# Learning an Interface Round by Round: An Antibody Fv Against a HepT Family RNase Toxin

The target is a HepT family RNase toxin of a type VII toxin-antitoxin system from Gammaproteobacteria; the sequence may be one domain of it.

Target sequence: MILAEKLESLRKCVRRLEEKRAASIAELRADQDRQDILTLNLTRAVQLCVDMATHMLTTTEEPAPATMGEAFDGLAHLGLIDSTLQTQLKAAVGFRNVAIHNYQ

Starting design, an antibody Fv with heavy chain (H:) and light chain (L:): VH: QVQLVQSGAEVKKPGASVKVSCKASGYTLTSFVIHWVRQAPGQRLEWMGWIQHELGSTRYSQKFQDRVTITRDTSTTTAYMELSSLRSEDTAVYYCALFIRSSGGTLTNIWGQGTMVTVSS VL: DIVMTQSPDSLAVSLGERATINCKSSQSLEYSSNGKNYLAWYQQKPGQPPNLLIYWGSKRASGVPDRFSGSGSGTDFTLTISSLQAEDVAVYYCHQSYSDDRTFGGGTKVEIK

Co-folded model of the target and the binder:
């Protein structure tokens, strides 16, 4: 229920990102509406990943995460993601935090 | 007040399959992880795998991954463990278990009563 | 596979005395990302399923009496029962959940001397 709903929301974000992907950096720079749509959907996708991870950890022996990145540490330990993806997702949290700050 | 109730004892021939059920009751959440663990007579415990009940995702022990399938039915809040190509050394008690947290965040676990599976020729 | 080695295999202790059980893993159970040791202790009484006593090496599970304590880190862990009671007669297992392929120790049978 909760995980299934979040997963479907994540899929919608990914589909929207694919639809609005620019063919070049020049095209992206020239189109503010595209930039806004991509930024919104990317930051929401990252937040959904964190929310799903945190939810999965509450039913395991993993420590409760104190930060967004720690949620992915728990998933990596459970073997649900590998260490490469763990690192990439933690970097994506950094991007999301910068992006939210810039639009606030 | 969570309880795990397992299906009854089974007697099987070598080469057959067995499917053990584990029904969770007294629990209103649908998102939890069920572990399967077995114990042959006089032997240590062996972890077999787990299933995340809501999504159906699984992890298996390398020892069992070719013969074990863990599934669930969300409508009955029941997990299943099926072990195929049974051998006499598969004679064991099979347990399901889950972790829960108290209001203070302290962990504990709940175990099913166990299901004896006897494999004999 | 992470091999878990317990010692002793069995142990007889007088009521009210200290029981000490050791567990050694073939590799470190400390997860660098969070600093936790993924080592648990289980108690199994005759004819019953196991029961969680200790997790993360030293954290007592809900409802476990204070006489049970866990210590150690990395590869070497100890379960101590500070004052053995009659109801503590059981087999005790250490268990690692550091790797995907979780494993138990061979068990230590504790009896009243």
């Amino acid at each position: 229920m909760i995980l299934a709903e979040k997963l479907e929301s994540l899929r919608k974000c990914v589909r929207r990102l694919e639809e609005k992907r620019a063919a070049s950096i020049a095209e992206l720079r020239a189109d503010q509406d595209r930039q806004d749509i991509l930024t919104l959907n990317l930051t929401r996708a990252v937040q959904l990943c964190v929310d799903m991870a945190t939810h999965m950890l509450t039913t395991t022996e993993e420590p409760a995460p104190a930060t967004m990145g720690e949620a992915f540490d728990g998933l990596a330990h459970l073997g649900l993601i590998d260490s490469t993806l763990q690192t990439q997702l933690k970097a994506a949290v950094g991007f999301r935090n910068v992006a939210i700050h810039n639009y606030q | 007040q969570v309880q795990l109730v397992q299906s009854g004892a089974e007697v099987k021939k070598p080469g057959a399959s067995v499917k053990v059920s584990c029904k969770a009751s007294g629990y209103t959440l649908t998102s939890f992880v069920i572990h399967w663990v077995r114990q042959a007579p006089g032997q240590r415990l062996e972890w077999m795998g787990w299933i995340q009940h809501e999504l159906g995702s699984t992890r298996y022990s390398q020892k069992f991954q070719d013969r074990v399938t863990i599934t669930r039915d969300t409508s009955t809040t029941t997990a299943y463990m099926e072990l195929s190509s049974l051998r006499s050394e598969d004679t064991a008690v099979y347990y399901c278990a889950l972790f829960i947290r108290s209001s203070g965040g302290t962990l504990t676990n709940i175990w099913g009563q166990g299901t004896m599976v006897t494999v004999s020729s | 596979d992470i091999v878990m080695t317990q010692s002793p295999d069995s142990l007889a202790v007088s009521l009210g005395e200290r029981a000490t059980i050791n567990c050694k893993s073939s590799q470190s159970l400390e997860y660098s990302s969070n600093g936790k040791n993924y080592l648990a202790w289980y108690q199994q009484k005759p004819g019953q399923p196991p029961n969680l006593l200790i997790y993360w090496g030293s954290k007592r599970a809900s409802g476990v009496p204070d006489r049970f304590s866990g210590s150690g880190s990395g590869t070497d862990f100890t379960l101590t029962i500070s004052s053995l009671q009659a109801e503590d007669v059981a087999v005790y297992y250490c268990h690692q959940s550091y790797s995907d392929d979780r494993t138990f120790g061979g068990g230590t049978k504790v009896e009243i001397k």

Every structure and every binding outcome described here comes from a prediction model; none has been measured at the bench.

## Heavy CDR2 and its neighbours

Round 1 makes two swaps, H:Q52→F in heavy CDR2 and L:K36→Y in light CDR1, and compares them with the working design, which for now is the starting one. For binding to the target, the pair is predicted to be beneficial, so it becomes the working design. Residues are numbered straight along each chain. H:Q52 only grazes the target's L3 and M56, whereas H:F52 sits firmly against M56. L:Y36 keeps the contact with the target's P63 that the lysine had. A plausible reason is that phenylalanine offers M56 more nonpolar surface than glutamine does, though the two swaps are not separated.

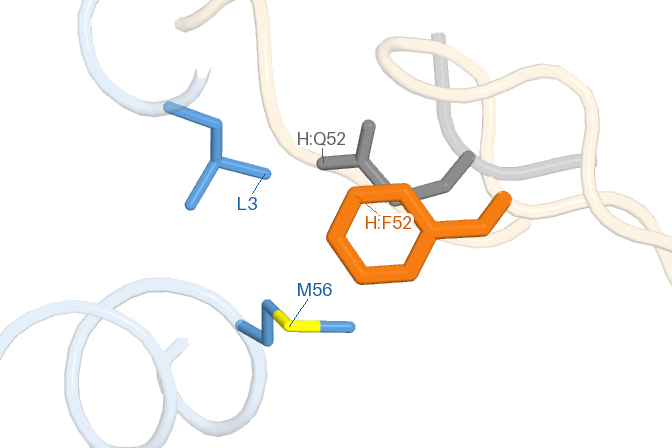
H:Q52→F beside the target's L3 and M56, with the old side chain in gray, the new one in orange and the target's residues in blue. Each close-up shows one of several predicted models, with close polar atoms joined by dashes; the description keeps to bonds found in a majority of the models.

Round 2 tries H:S31→T in heavy CDR1 with H:F52→I. After this pair, the predicted affinity for the target is about the same, and the working design stays. H:S31 hydrogen-bonds to the target's H55 and, through its own backbone, to T59; H:T31 keeps only packing against H55. H:I52 leaves M56 and rests on L80 instead. Isoleucine is also nonpolar, which may be why another greasy neighbour can stand in for M56.

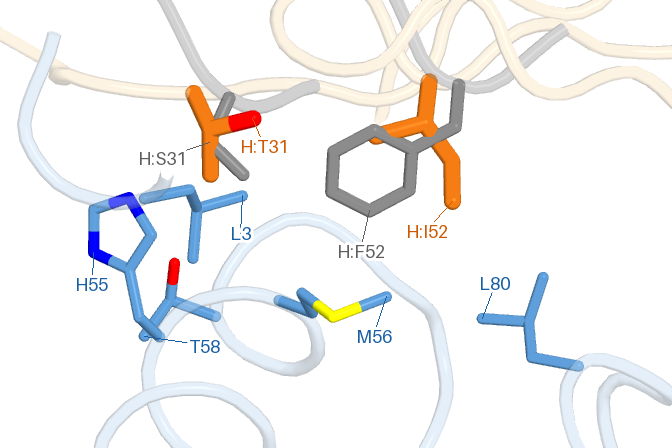
H:S31→T and H:F52→I near the target's L3, H55, M56, T58 and L80.

## Light CDR1 and the two CDR3 loops

Round 3 pairs L:Y31→N with L:Y36→L, both in light CDR1. If the binder takes on these swaps, its engagement with the target will likely be preserved, with no clear gain, so neither is carried forward. L:Y31 packs on the target's D73 and H77, while L:N31 merely brushes H77. L:L36 still covers P63, perhaps because proline needs only a nonpolar partner there.

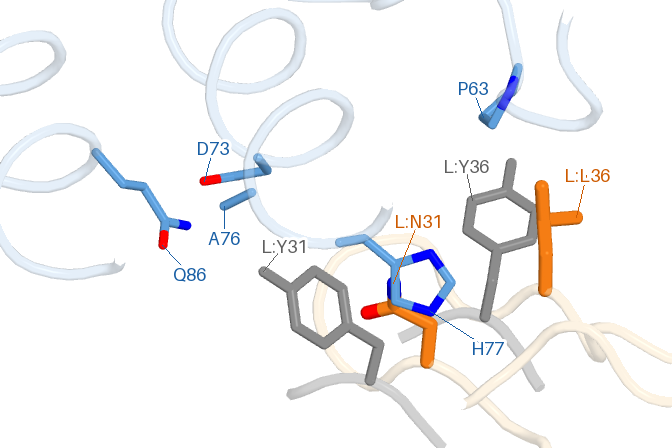
L:Y31→N and L:Y36→L near the target's P63, D73, A76, H77 and Q86.

Round 4 combines H:F99→R in heavy CDR3 with L:S97→N in light CDR3. Under this double variant, interaction with the target is predicted to be disfavoured, and the working design stands. Yet H:R99 stays against the target's E61 and adds a salt bridge to it, and L:N97 keeps the backbone hydrogen bond to H77. The contacts therefore don't explain the drop. One possibility is that the new charge is partly redundant, since L:R102 already pairs with E61.

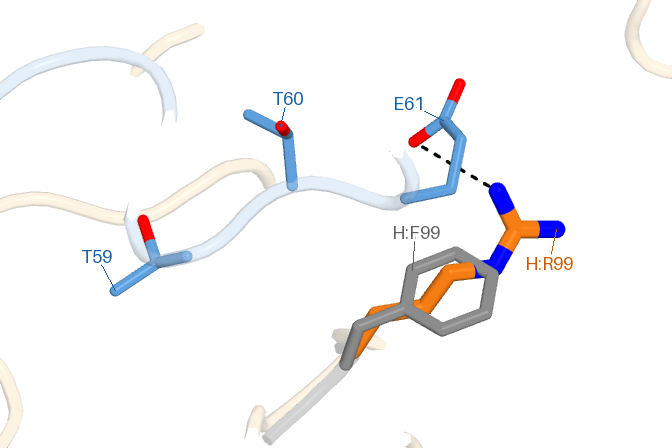
H:F99→R beside the target's T59, T60 and E61.

Round 5 returns to light CDR1 with L:Y31→D and L:Y38→F. Together they are predicted to weaken binding to the target by a large margin, and both are dropped. In the working design, L:Y31 packs on D73 and H77, and L:Y38 packs on E62 and H77 while hydrogen-bonding to E62. The model cannot place either new side chain dependably. Aspartate would bring a negative charge towards the target's own D73, a likely source of repulsion, but the loss of the tyrosine hydroxyl at 38 could matter just as much.

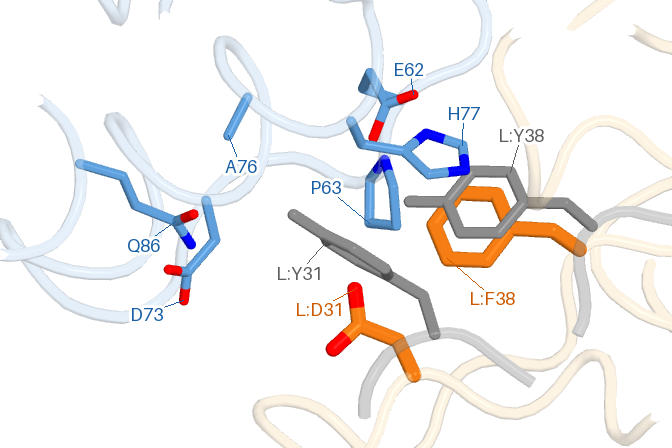
L:Y31→D and L:Y38→F near the target's E62, P63, D73, A76, H77 and Q86.

Round 6 tests L:Y31→L together with L:Y98→N in light CDR3. The model estimates that this pair boosts binding, and it joins the working design. L:L31 gives up D73 but still packs on H77. L:Y98 reaches H77 through its backbone; L:N98 does so through its side chain. Some contacts nearby disappear, including the backbone bond from L:S97 to H77. Asparagine's polar side chain probably suits histidine, but the gain belongs to the pair.

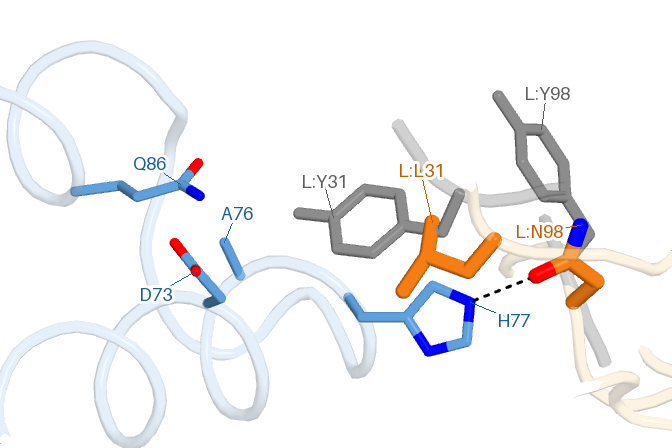
L:Y31→L and L:Y98→N around the target's D73, A76, H77 and Q86.

## Heavy CDR1 and the middle of light CDR1

Round 7 brings H:F32→H in heavy CDR1 and L:N34→Q in light CDR1. For binding to the target, the combination is predicted to be harmful, so the working design is kept. H:H32 packs more closely on T59 than the phenylalanine did, and L:Q34 swings to E70, having lightly touched E62 and P63 as asparagine. Meanwhile L:L31 and L:N98 lose their contacts with H77. The longer glutamine may disturb its neighbours, though histidine at 32 is not cleared of blame.

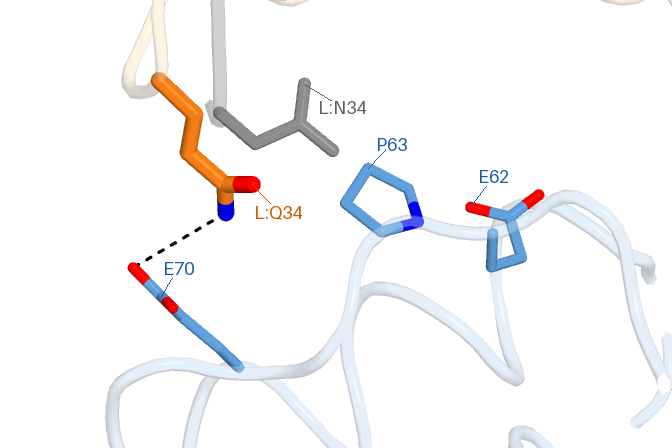
L:N34→Q near the target's E62, P63 and E70.

Round 8 sets H:F32→Y beside L:Y38→T. After these swaps, the predicted affinity for the target is far lower, and neither is kept. H:Y32 gains a backbone hydrogen bond to T59. L:T38 holds on to H77 but loses E62 and P63, including the hydrogen bond to E62. Threonine is small and has no ring, so it probably cannot cover what tyrosine covers.

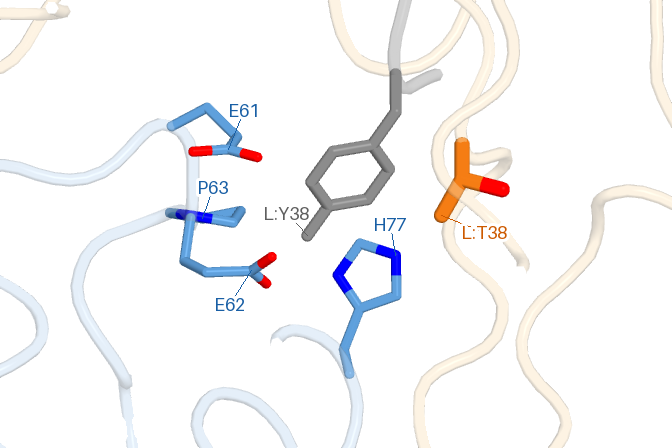
L:Y38→T near the target's E61, E62, P63 and H77.

## Heavy CDR2 along the target's first residues

Round 9 replaces two charged residues of heavy CDR2, H:E54→V and H:R59→V. If the binder takes on both, its engagement with the target will likely be unchanged, and the working design stays. H:E54 hydrogen-bonds to the backbone of M1, I2 and L3 and to H55; H:V54 retains only packing on L3. H:R59 bonds to the backbone of G79, which H:V59 hardly meets. The contacts alone would suggest a loss; perhaps these polar bonds, exposed to water, are worth little overall.

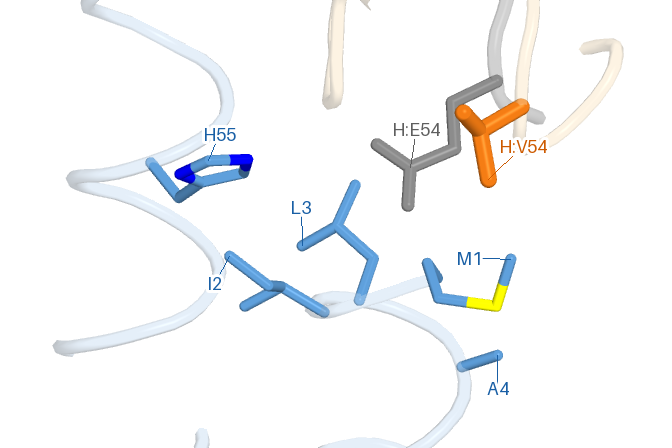
H:E54→V beside the target's M1, I2, L3, A4 and H55.

Round 10 enlarges one side chain and trims another, with H:S31→Y and L:Y36→F. Under this variant, interaction with the target is predicted to be unaffected, and nothing is carried forward. H:Y31 reaches L3 and M56 as well as H55 and keeps its backbone bond to T59, while H:E54 loses its bond to H55. L:F36 still packs on P63, so the tyrosine's hydroxyl seems dispensable there.

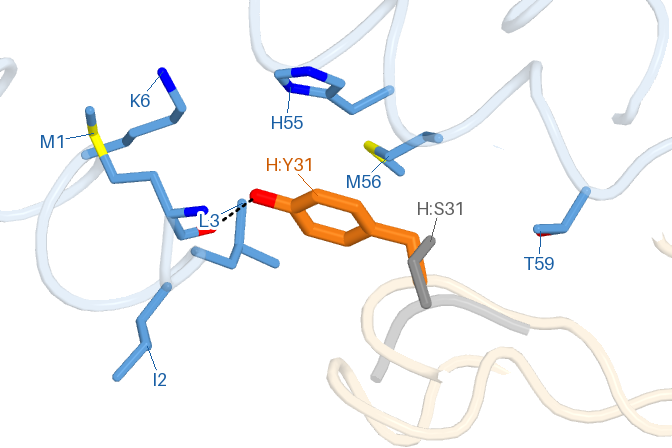
H:S31→Y near the target's M1, I2, L3, K6, H55, M56 and T59.

Round 11 introduces H:F52→E in heavy CDR2 and L:D100→H in light CDR3. This pair is predicted to leave binding to the target as it is, so the working design remains. H:E52 lies on L3 and M56. L:D100 only skims H77, L78 and G79, whereas L:H100 packs on G79 and hydrogen-bonds to the backbone of A76 and H77. Those gains may be offset by contacts lost around H:S31, H:E54 and H:L55.

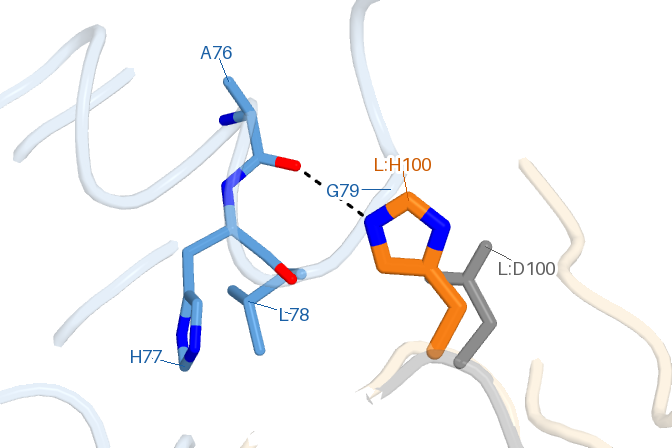
L:D100→H near the target's A76, H77, L78 and G79.

## Heavy CDR3, then back to CDR1

Round 12 changes heavy CDR3 twice, with H:R101→I and H:L107→W. The model estimates that the pair diminishes binding, and the working design is retained. H:R101 hydrogen-bonds to the backbone of T58, T60 and E62; H:I101 just touches T58, as an isoleucine side chain cannot hydrogen-bond. H:W107 trades E61 for packing on T58, T59 and T60. The lost arginine bonds are a likely cause, but tryptophan's share is unknown.

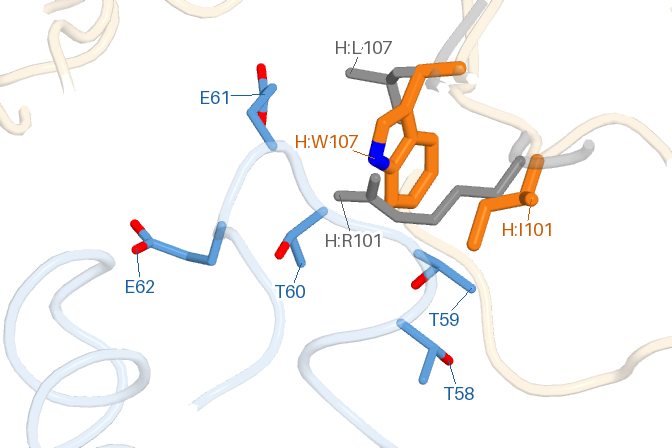
H:R101→I and H:L107→W near the target's T58, T59, T60, E61 and E62.

Round 13 joins H:F32→Y with H:R59→G. For binding to the target, the two are predicted to be inconsequential, and the working design is unchanged. H:Y32 touches T59 as lightly as the phenylalanine, and H:G59 loses the arginine's hold on G79. Since tyrosine at 32 is tolerated here, the steep loss in round 8 more likely came from L:Y38→T.

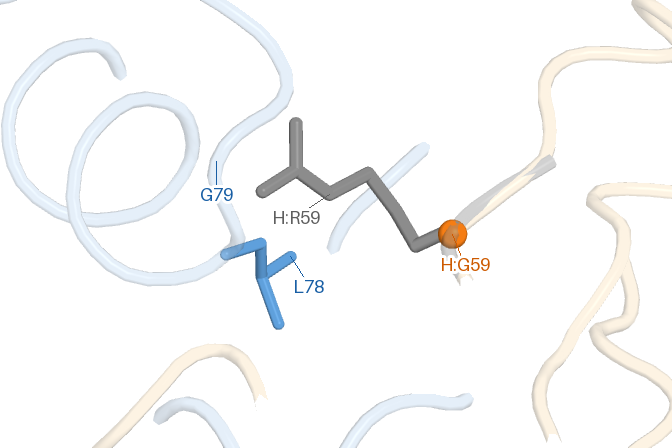
H:R59→G near the target's L78 and G79.

Round 14 keeps to heavy CDR1, with H:F32→Y and H:V33→F. After the pair, the predicted affinity for the target is higher, and both swaps enter the working design. H:Y32 again makes only light contact with T59. H:V33 barely meets T59 and T60, but H:F33 packs on T60 and L80. The larger aromatic ring probably fills space that valine leaves open, and round 13 hints that position 33 matters more than 32.

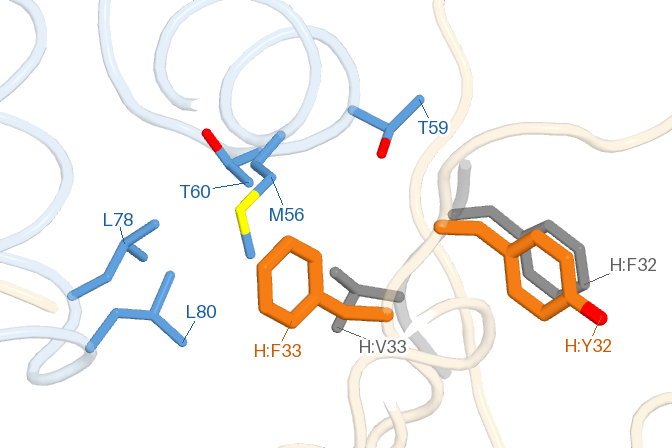
H:F32→Y and H:V33→F near the target's M56, T59, T60, L78 and L80.

## The light-chain edge

Round 15 makes two light-chain residues nonpolar, L:S33→V in CDR1 and L:D100→L in CDR3. If the binder takes them on, its engagement with the target will likely be preserved, so the working design stays as it is. Position 33 has no steady contact before or after. L:L100 newly packs on L78, a sensible nonpolar match that apparently adds little at this edge.

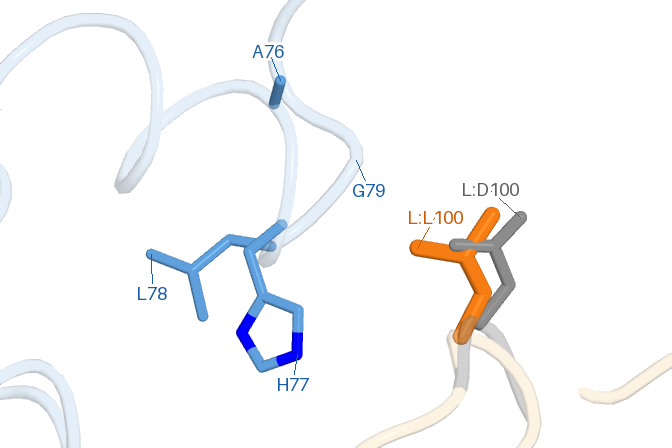
L:D100→L near the target's A76, H77, L78 and G79.

The overall best is therefore the design from round 14, predicted to bind far better than the start: VH: QVQLVQSGAEVKKPGASVKVSCKASGYTLTSYFIHWVRQAPGQRLEWMGWIFHELGSTRYSQKFQDRVTITRDTSTTTAYMELSSLRSEDTAVYYCALFIRSSGGTLTNIWGQGTMVTVSS VL: DIVMTQSPDSLAVSLGERATINCKSSQSLELSSNGYNYLAWYQQKPGQPPNLLIYWGSKRASGVPDRFSGSGSGTDFTLTISSLQAEDVAVYYCHQSNSDDRTFGGGTKVEIK

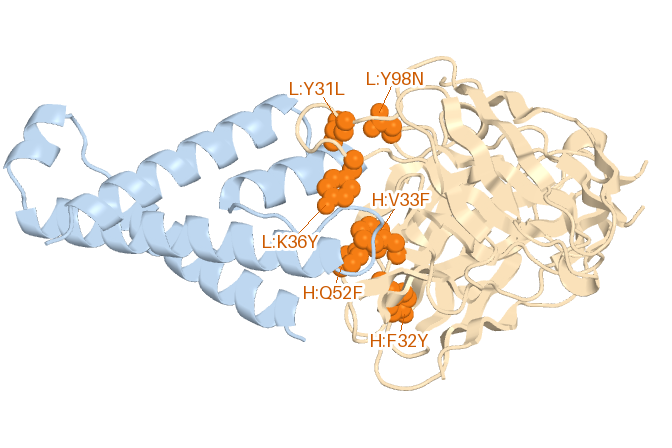
The whole final complex, with the target in pale blue, the binder in pale orange and the side chains that differ from the start as orange spheres.

## What this target wants from a binder

The predictions favor a tyrosine at L:38, where both replacements came with large losses, each alongside another swap. They also favor arginine at H:101, whose side chain bonds to the target's backbone along T58 to E62, and a large aromatic at H:33 against T60 and L80. At L:31, leucine arrived with a gain and asparagine was tolerated, but aspartate, close to the target's D73, is best avoided. Asparagine at L:98 looks useful for H77, though it was tested only with that leucine.

Around P63, position L:36 accepts tyrosine, phenylalanine or leucine. H:52 is similarly forgiving: phenylalanine came in with a gain, yet isoleucine and glutamate held level. H:54 and H:59 make bonds that the predictions treat as expendable. E61 is already met by L:R102, L:W56 and L:S97, and adding arginine at H:99 is not favored. Those three light-chain residues look important from their contacts, but only L:S97 was ever changed, in a pair that lost ground, so their worth remains largely an inference.